Scientist: The target is an archaeal CASTOR ACT domain-containing protein: MRFEEINKDTQIRASVRHKSYAISKVKEFPKQDDKIFAVITDGMEISVVAESDLDLDWVSQEKQLKIISFDTKLPFDLIGFLAYITKLLADQDISIFALSAFSTDHIFMKEEYLERAVEVLKANGVIIDVE

The starting design is a 92-residue minibinder: GRVTLEELARVLLAAARRIRPDKPVRVTVTLMQLSPDVIAVTVAFSPSPTNFAVLNLLVDPADGEVEHDPGGLSEEDAEELKEAARELVRRS

Predicted starting complex, target first:
Amino acid sequence: MRFEEINKDTQIRASVRHKSYAISKVKEFPKQDDKIFAVITDGMEISVVAESDLDLDWVSQEKQLKIISFDTKLPFDLIGFLAYITKLLADQDISIFALSAFSTDHIFMKEEYLERAVEVLKANGVIIDVE
Amino acid sequence: GRVTLEELARVLLAAARRIRPDKPVRVTVTLMQLSPDVIAVTVAFSPSPTNFAVLNLLVDPADGEVEHDPGGLSEEDAEELKEAARELVRRS
């Protein structure tokens, strides 16, 4: 069952964070800091998603990322929601990275794609608040 | 007091590896500090790129309260992960 078939009355809302982010591979867990968005680890590698101006001792880094955060809980698994969003953006040749949290999904993209991504999402019924 | 993201990650990785003894299972932990009292954690088990089991937790780093949403894990496995987080908070 696809997301769009599940609940036509559900208003999808998303927000664009004002700040630019970076994802950094680091050798050690970072000190806790309010600028850290997420830490991802498998016990071998540590990746930190943080505001671009946080000083991290990184090994490699991708900068100039923007986050669109979706404030919608899905009644089904994450795959249905992310599959729908991913397809909308992929049809426009927009590459994304996704992270899922307990009640919120986040997608990340290069800042140069943000305007097009927002246009596509709005055209498909997403209400977007820009910070 | 407060359990750090690093401490929580180490404990949850260890617990996740115990409940999935089938090898080679890749386990990844994603941690987000949502507020001083709420850490959102996703524990993902991936025997292959296309086959996932996921458990999402909310952890209070000072109080030890833990919630989860339903995922691809049994209630017994989910409870083991929750108890690992609670035990860490109690010891800190």

Colleague: All structures and binding effects here are model predictions, so experiments might show something different.

Scientist: In the binder, Gln33 hydrogen-bonds to target Gln32, and Asn56 rests against target Phe102. How would you describe the impact of Q33N/N56F on binding?

Colleague: Negative, by the prediction. Asn33 bonds to the backbone of target Ile36 and Phe37, and Phe56 spreads over target Phe76, Ser100, Ala101 and Phe102. However, binder Met32 leaves target Phe37, so the new contacts may come at the expense of existing packing.

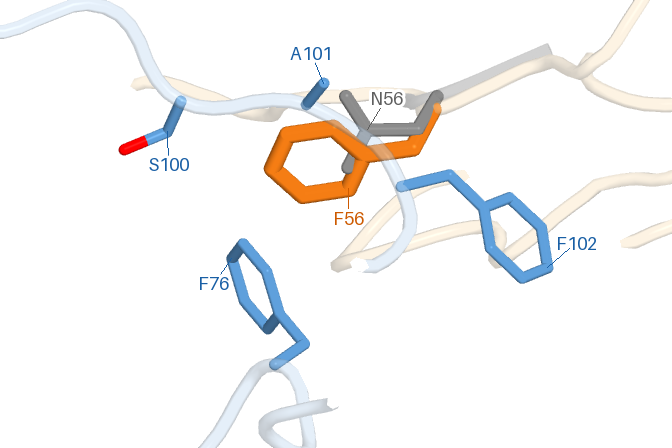
N56F beside target Phe76, Ser100, Ala101 and Phe102, with the old side chain gray, the new one orange and target residues blue. Only one of the repeated predictions is pictured each time, with dashes for its possible hydrogen bonds; a bond that most other predictions lack is treated as absent in the text.

Scientist: Binder Arg17, in the first helix, bonds to the backbone of target Asp42, while Leu31, in the first strand, pairs backbones with target Val39. Does the binder attach better after R17N/L31Y?

Colleague: No, it is predicted to attach far less well. Asn17 has no lasting contact, and Tyr31 pairs with target Phe37 instead. Asparagine is probably too short to replace arginine, and the ring may disturb the strand pairing.

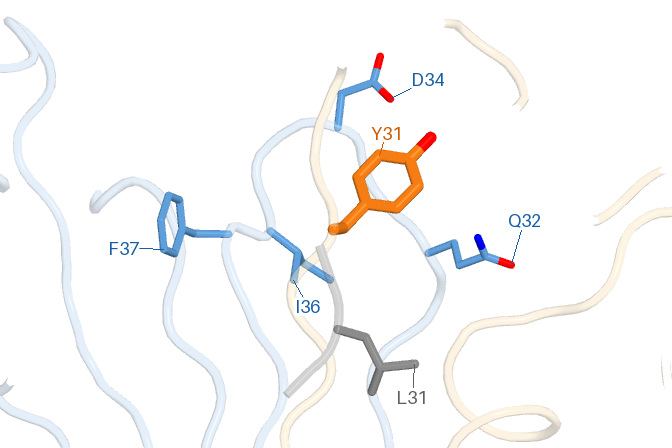
L31Y near target Gln32, Asp34, Ile36 and Phe37, with the old binder overlaid on the new pose.

Scientist: L31F/Q33S changes the first-strand residues bonded to target Val39 and Gln32. Is that an upgrade or a downgrade?

Colleague: A predicted downgrade. Phe31 leans on target Ile36 and also switches its backbone bond to Phe37, while Ser33 finds no steady partner. Binder Thr30 and Met32 lose target Ile40 and Leu99 respectively, suggesting that the strand sits less snugly.

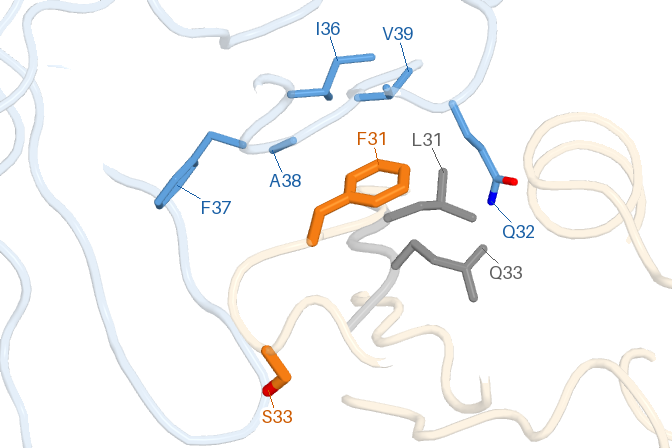
L31F/Q33S near target Gln32, Ile36, Phe37 and Val39, with the old binder overlaid on the new pose.

Scientist: On that strand, Val27 grazes target Thr41 and Asp42, and Leu31 pairs with target Val39. V27I/L31Y: good idea or bad idea?

Colleague: Bad idea; predicted binding drops sharply. The binder shifts, with Tyr31 bonding to target Gln32 and Ile27 replacing Val29 as the backbone partner of target Thr41. An aromatic ring at position 31 again seems to upset the alignment, though it never appears alone.

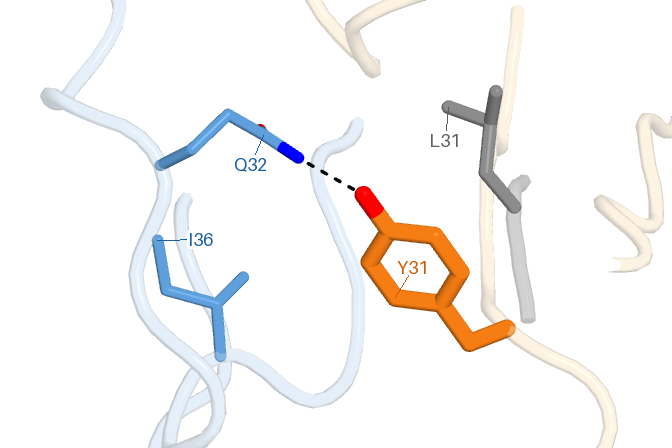
L31Y near target Gln32 and Ile36, with the old binder overlaid on the new pose.

Scientist: Binder Val27 only skims the target, and Leu55, in the third strand, has no steady contact. Verdict on V27I/L55V?

Colleague: Neutral in the model, so the starting design remains the current lead. The contacts are unchanged, as seems reasonable for conservative swaps outside the main interface.

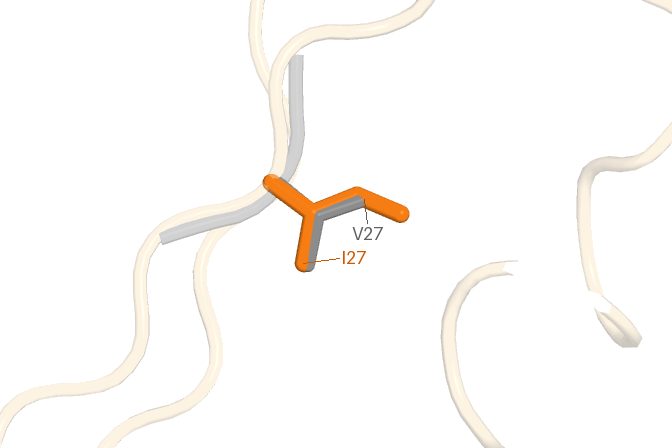
V27I, with no target residue close enough to be drawn.

Scientist: V27I/N56H alters that same peripheral valine and the third-strand asparagine against target Phe102. How would you describe its impact?

Colleague: Positive, the model suggests, and this variant becomes the current lead. Ile27 still only brushes the target, while His56 lies against target Ser100, Ala101 and Phe102. A compact, polar ring plausibly suits this loop, although neither mutation is tested alone.

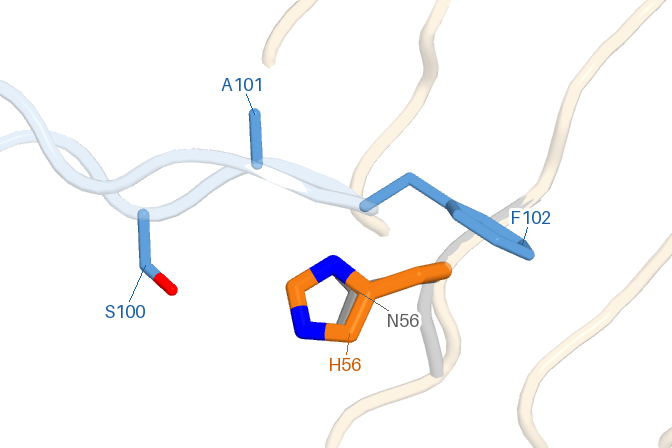
N56H beside target Ser100, Ala101 and Phe102.

Scientist: Binder Thr30 touches target Ile40, and Thr42, in the second strand, bonds to the backbone of target Ser100. Does T30I/T42E attach better than the current lead?

Colleague: No, it is expected to attach less well. Ile30 adds target Leu99, and binder Leu5 gains a backbone bond to target Gln32, but Glu42 loses the hydrogen bond. Binder Met32 and His56 also let go of target His106 and Ser100 respectively, and these losses may outweigh the gains.

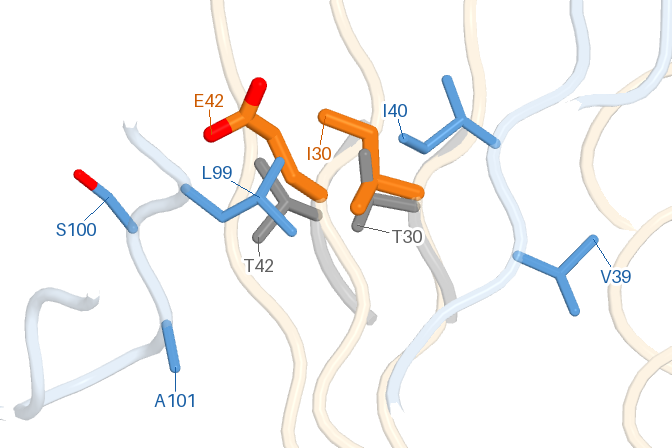
T30I/T42E with target Val39, Ile40, Leu99, Ser100 and Ala101.

Scientist: Leu5, in the binder's first helix, brushes target Phe29 and Val39, and Leu31 pairs with that valine. Is L5F/L31P an upgrade or a downgrade?

Colleague: A downgrade, as modelled. Phe5 settles against target Gln32, Ile36 and Val39, but the binder shifts and both original strand-pairing bonds disappear. Proline lacks a backbone NH and fits strands poorly, which may contribute.

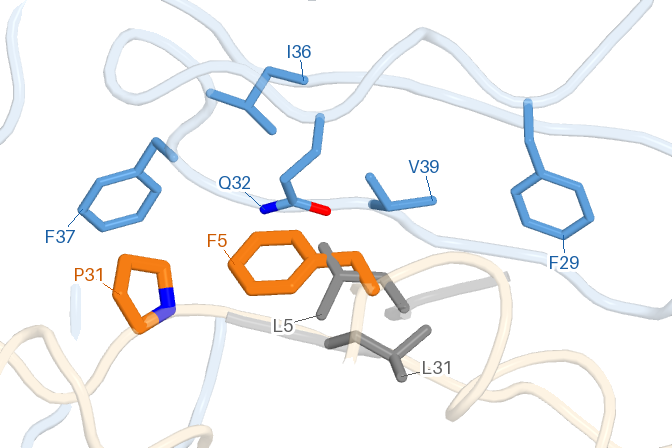
L5F/L31P with target Phe29, Gln32, Ile36, Phe37 and Val39.

Scientist: Binder Thr42 bonds to target Ser100, and Asp69, in a binder loop, sits against target Phe102. T42E/D69R: good idea or bad idea?

Colleague: Good idea; predicted affinity rises, and both mutations join the current lead. Glu42 only grazes target Ser100, but Arg69 both lies against target Phe102 and bonds to its backbone. Arginine's long, positive side chain generally suits an aromatic neighbor better than aspartate does, though the gain belongs to the pair.

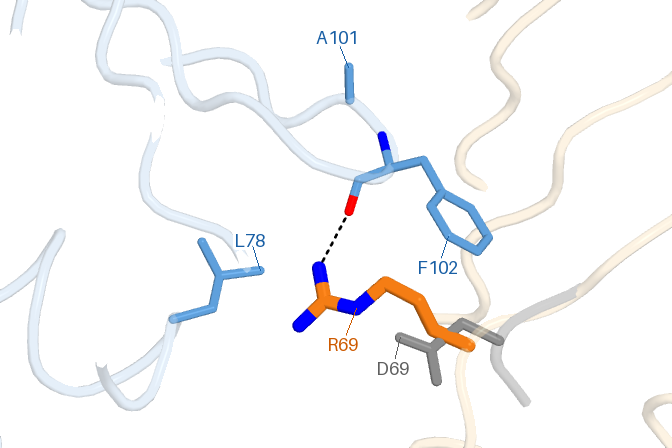
D69R beside target Leu78, Ala101 and Phe102.

Scientist: In the binder's first strand, Val29 pairs with target Thr41, and Thr30 touches target Ile40. Verdict on V29L/T30I?

Colleague: Detrimental, by the prediction. Leu29 keeps the pairing and Ile30 reaches target Leu99, but binder Met32 loses target Phe37 and His106, and binder His56 loses target Phe102. The added bulk may displace neighboring side chains.

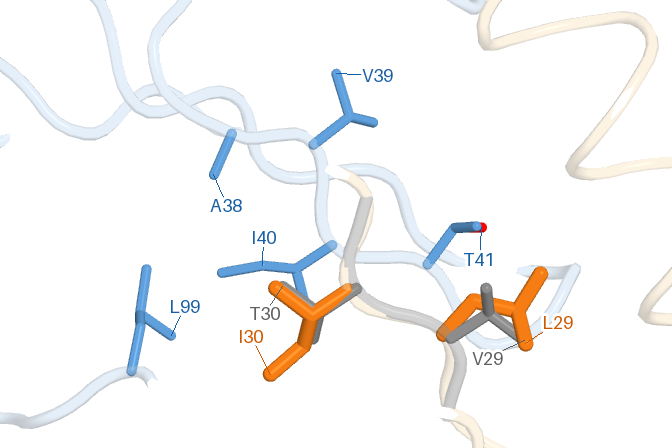
V29L/T30I with target Ala38, Val39, Ile40, Thr41 and Leu99.

Scientist: Binder Leu5 now lightly touches target Phe29, Gln32 and Val39, with Thr30 still on target Ile40. How would you describe the impact of L5F/T30I?

Colleague: Negative, as computed. Phe5 makes a backbone bond to target Gln32 and nestles against it, Ile36 and Val39, while Ile30 adds target Leu99. These gains don't explain the decline.

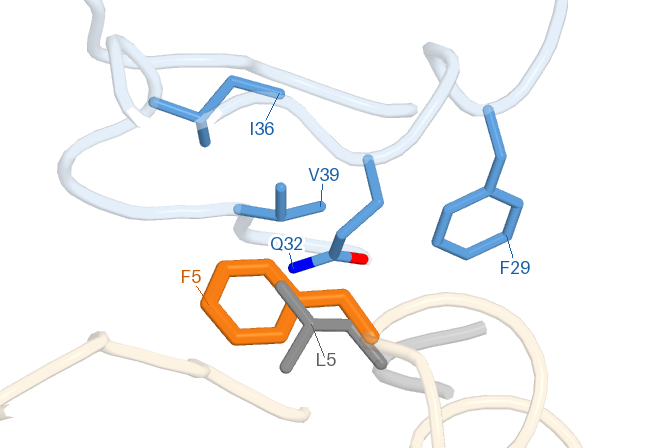
L5F beside target Phe29, Gln32, Ile36 and Val39.

Scientist: Neither Glu7, in the binder's first helix, nor Pro36, in one of its loops, has a steady target contact. Does it attach better after E7Q/P36K?

Colleague: No, predicted binding is about as before, and the current lead stays. Neither new residue engages the target, which probably explains why the charge changes matter little.

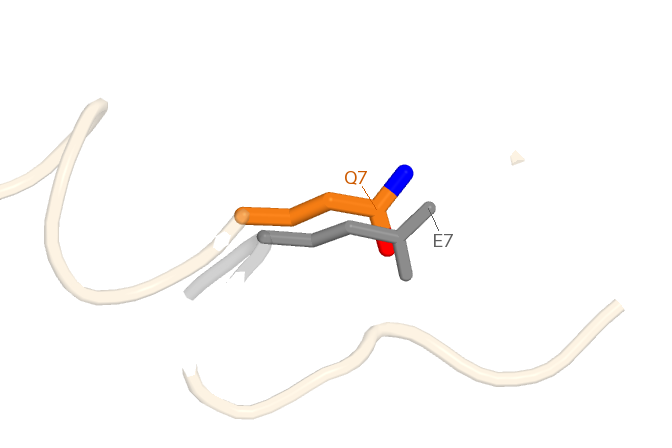
E7Q, with no target residue near enough to be shown.

Scientist: T30I/K82Q changes the threonine on target Ile40 and a second-helix lysine with no lasting target contact. Upgrade or downgrade?

Colleague: A predicted downgrade. Ile30 again adds target Leu99, and binder Gln33 pairs with target Phe37, but binder Met32 loses target His106. Every variant carrying T30I fares worse, hinting that the smaller, polar threonine fits better, though an effect of K82Q cannot be excluded.

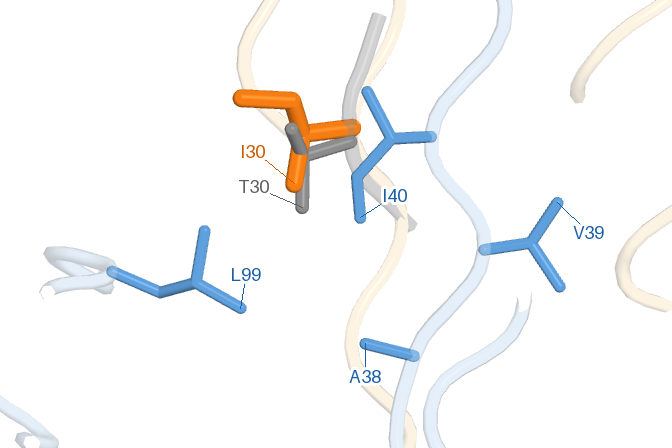
T30I beside target Ala38, Val39, Ile40 and Leu99.

Scientist: Binder Met32 lies among target Phe37, Ala38, Leu99, Ala101 and His106, and binder His56 touches target Ser100 and Phe102. M32L/H56T: good idea or bad idea?

Colleague: Bad idea; modelled binding drops. Leu32 misses target Leu99 and Ala101, and Thr56 keeps only target Phe102. The shorter, branched side chains probably cannot span the same surfaces.

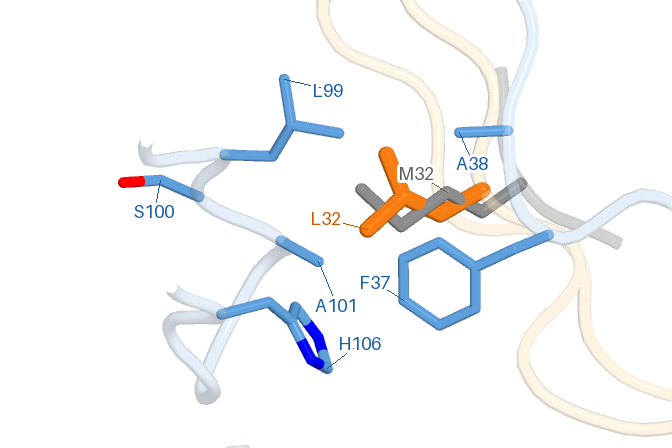
M32L with target Phe37, Ala38, Leu99, Ala101 and His106.

Scientist: Glu6, in the binder's first helix, rests on target Phe29, and Arg26, in its first strand, forms a salt bridge with target Asp42. Verdict on E6N/R26F?

Colleague: Strongly detrimental in the model. Asn6 keeps its contact and adds a bond to the backbone of target Pro30, but Phe26 has no steady partner, and binder Met32 loses target His106. Losing the charge pair is a plausible cost.

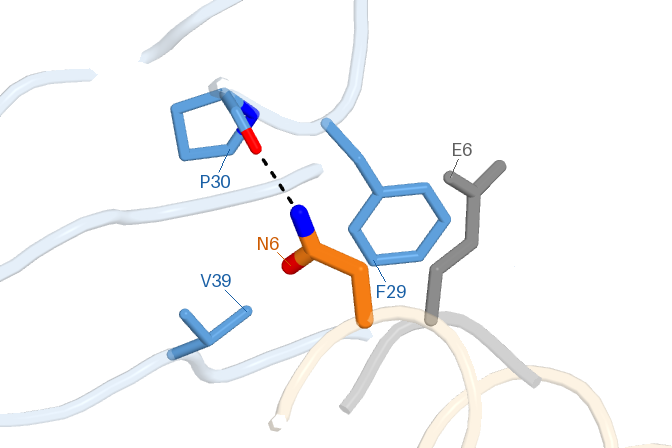
E6N beside target Phe29, Pro30 and Val39.

Scientist: R26W/I27R replaces that salt-bridging arginine and the isoleucine skimming target Thr41 and Asp42. Does the binder attach better?

Colleague: No, it is predicted to attach less well. Both new residues only graze target Asp42, and binder His56 loses target Phe102. Adjacent strand side chains point opposite ways, so moving the arginine along probably cannot restore the bridge.

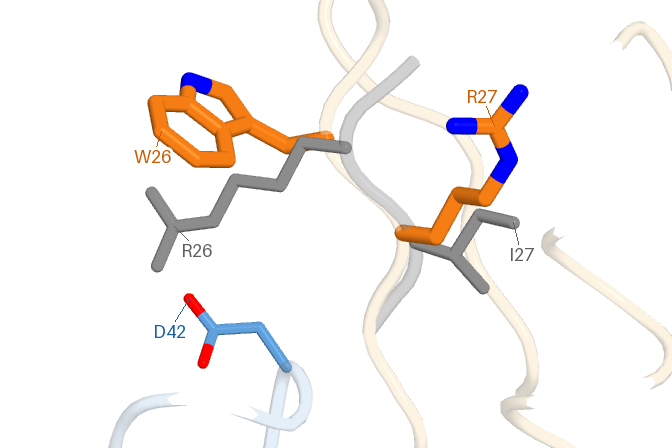
R26W/I27R beside target Asp42.

Scientist: Binder Leu13, in the first helix, sits against target Asp42, while Leu57, in the third strand, brushes target Phe102. Is L13P/L57P an upgrade or a downgrade?

Colleague: A large predicted downgrade. Pro13 scarcely reaches target Thr41, Pro57 has no stable contact, and binder Arg17 and Arg26 both release target Asp42. The prolines likely distort the helix and sheet that support the interface.

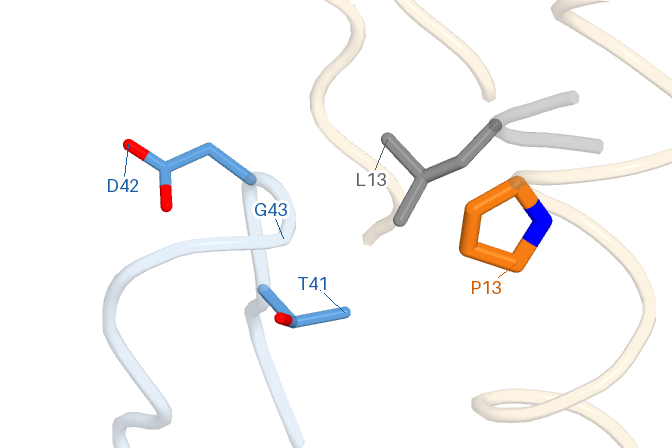
L13P beside target Thr41, Asp42 and Gly43.

Scientist: Binder Val29 pairs with target Thr41, and Leu58, in the third strand, leans on target Phe102. V29Y/L58E: good idea or bad idea?

Colleague: Bad idea; computed binding falls steeply. The binder shifts, Tyr29 pairs with target Val39, and the salt bridge to target Asp42 breaks. Glu58 still touches target Phe102. The bulky tyrosine may force the strand out of register, and a carboxylate is probably a poor partner for that ring.

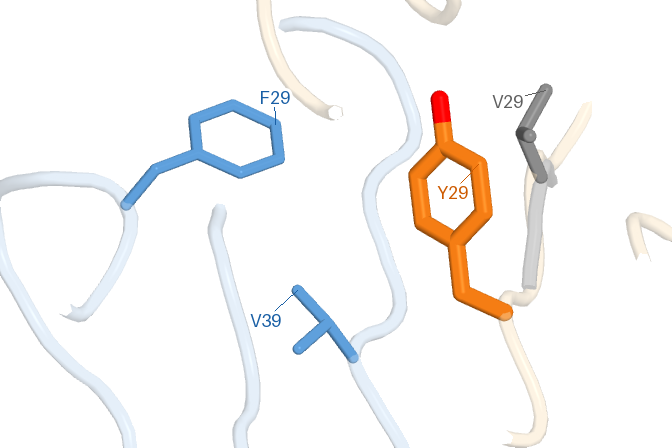
V29Y near target Phe29 and Val39, with the old binder overlaid on the new pose.

Scientist: Binder His56 contacts target Ser100 and Phe102, and His68, in the fourth strand, just grazes the latter. How would you describe the impact of H56W/H68V?

Colleague: Negative, by the prediction. Trp56 touches target Phe76, Ala101 and Phe102 but loses Ser100, Val68 stays marginal, and binder Met32 leaves target His106. As with Phe56, a larger ring may unsettle nearby packing.

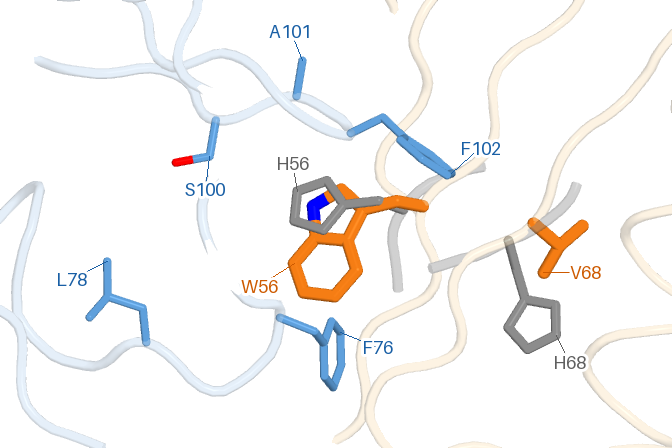
H56W/H68V with target Phe76, Leu78, Ser100, Ala101 and Phe102.

Scientist: Which design comes out best overall?

Colleague: The one carrying V27I/T42E/N56H/D69R, which is predicted to bind better than the start and has a confidently modelled interface: GRVTLEELARVLLAAARRIRPDKPVRITVTLMQLSPDVIAVEVAFSPSPTNFAVLHLLVDPADGEVEHRPGGLSEEDAEELKEAARELVRRS

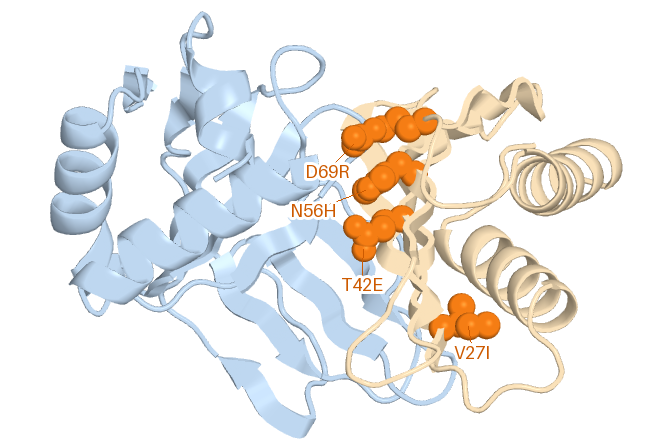
The final complex, with the target pale blue, the binder pale orange and side chains that differ from the start as orange spheres.

Scientist: What does this target want from a binder?

Colleague: The predictions favor a strand held in register, with binder Val29 and Leu31 pairing backbones with target Thr41 and Val39. Along it, they prefer a small Thr30 against target Ile40 and a long, flexible Met32 reaching target Phe37, Ala38, Leu99, Ala101 and His106.

On one flank, they favor surrounding target Asp42 with the binder's positive Arg17 and Arg26 and aliphatic Leu13, while binder Glu6 and Ala9 cover target Phe29. Around target Phe102, they favor a modest polar ring at binder position 56, hydrophobic Leu58 and an arginine at 69 that reaches the backbone.

They disfavor variants with aromatics at binder positions 26, 29 or 31, isoleucine at 30, larger rings at 56, or prolines within the helix and strands. Because the mutations come in pairs, these preferences are inferences, but extra contacts repeatedly fail to improve predicted binding when the strand pairing or the packing of binder Met32 suffers.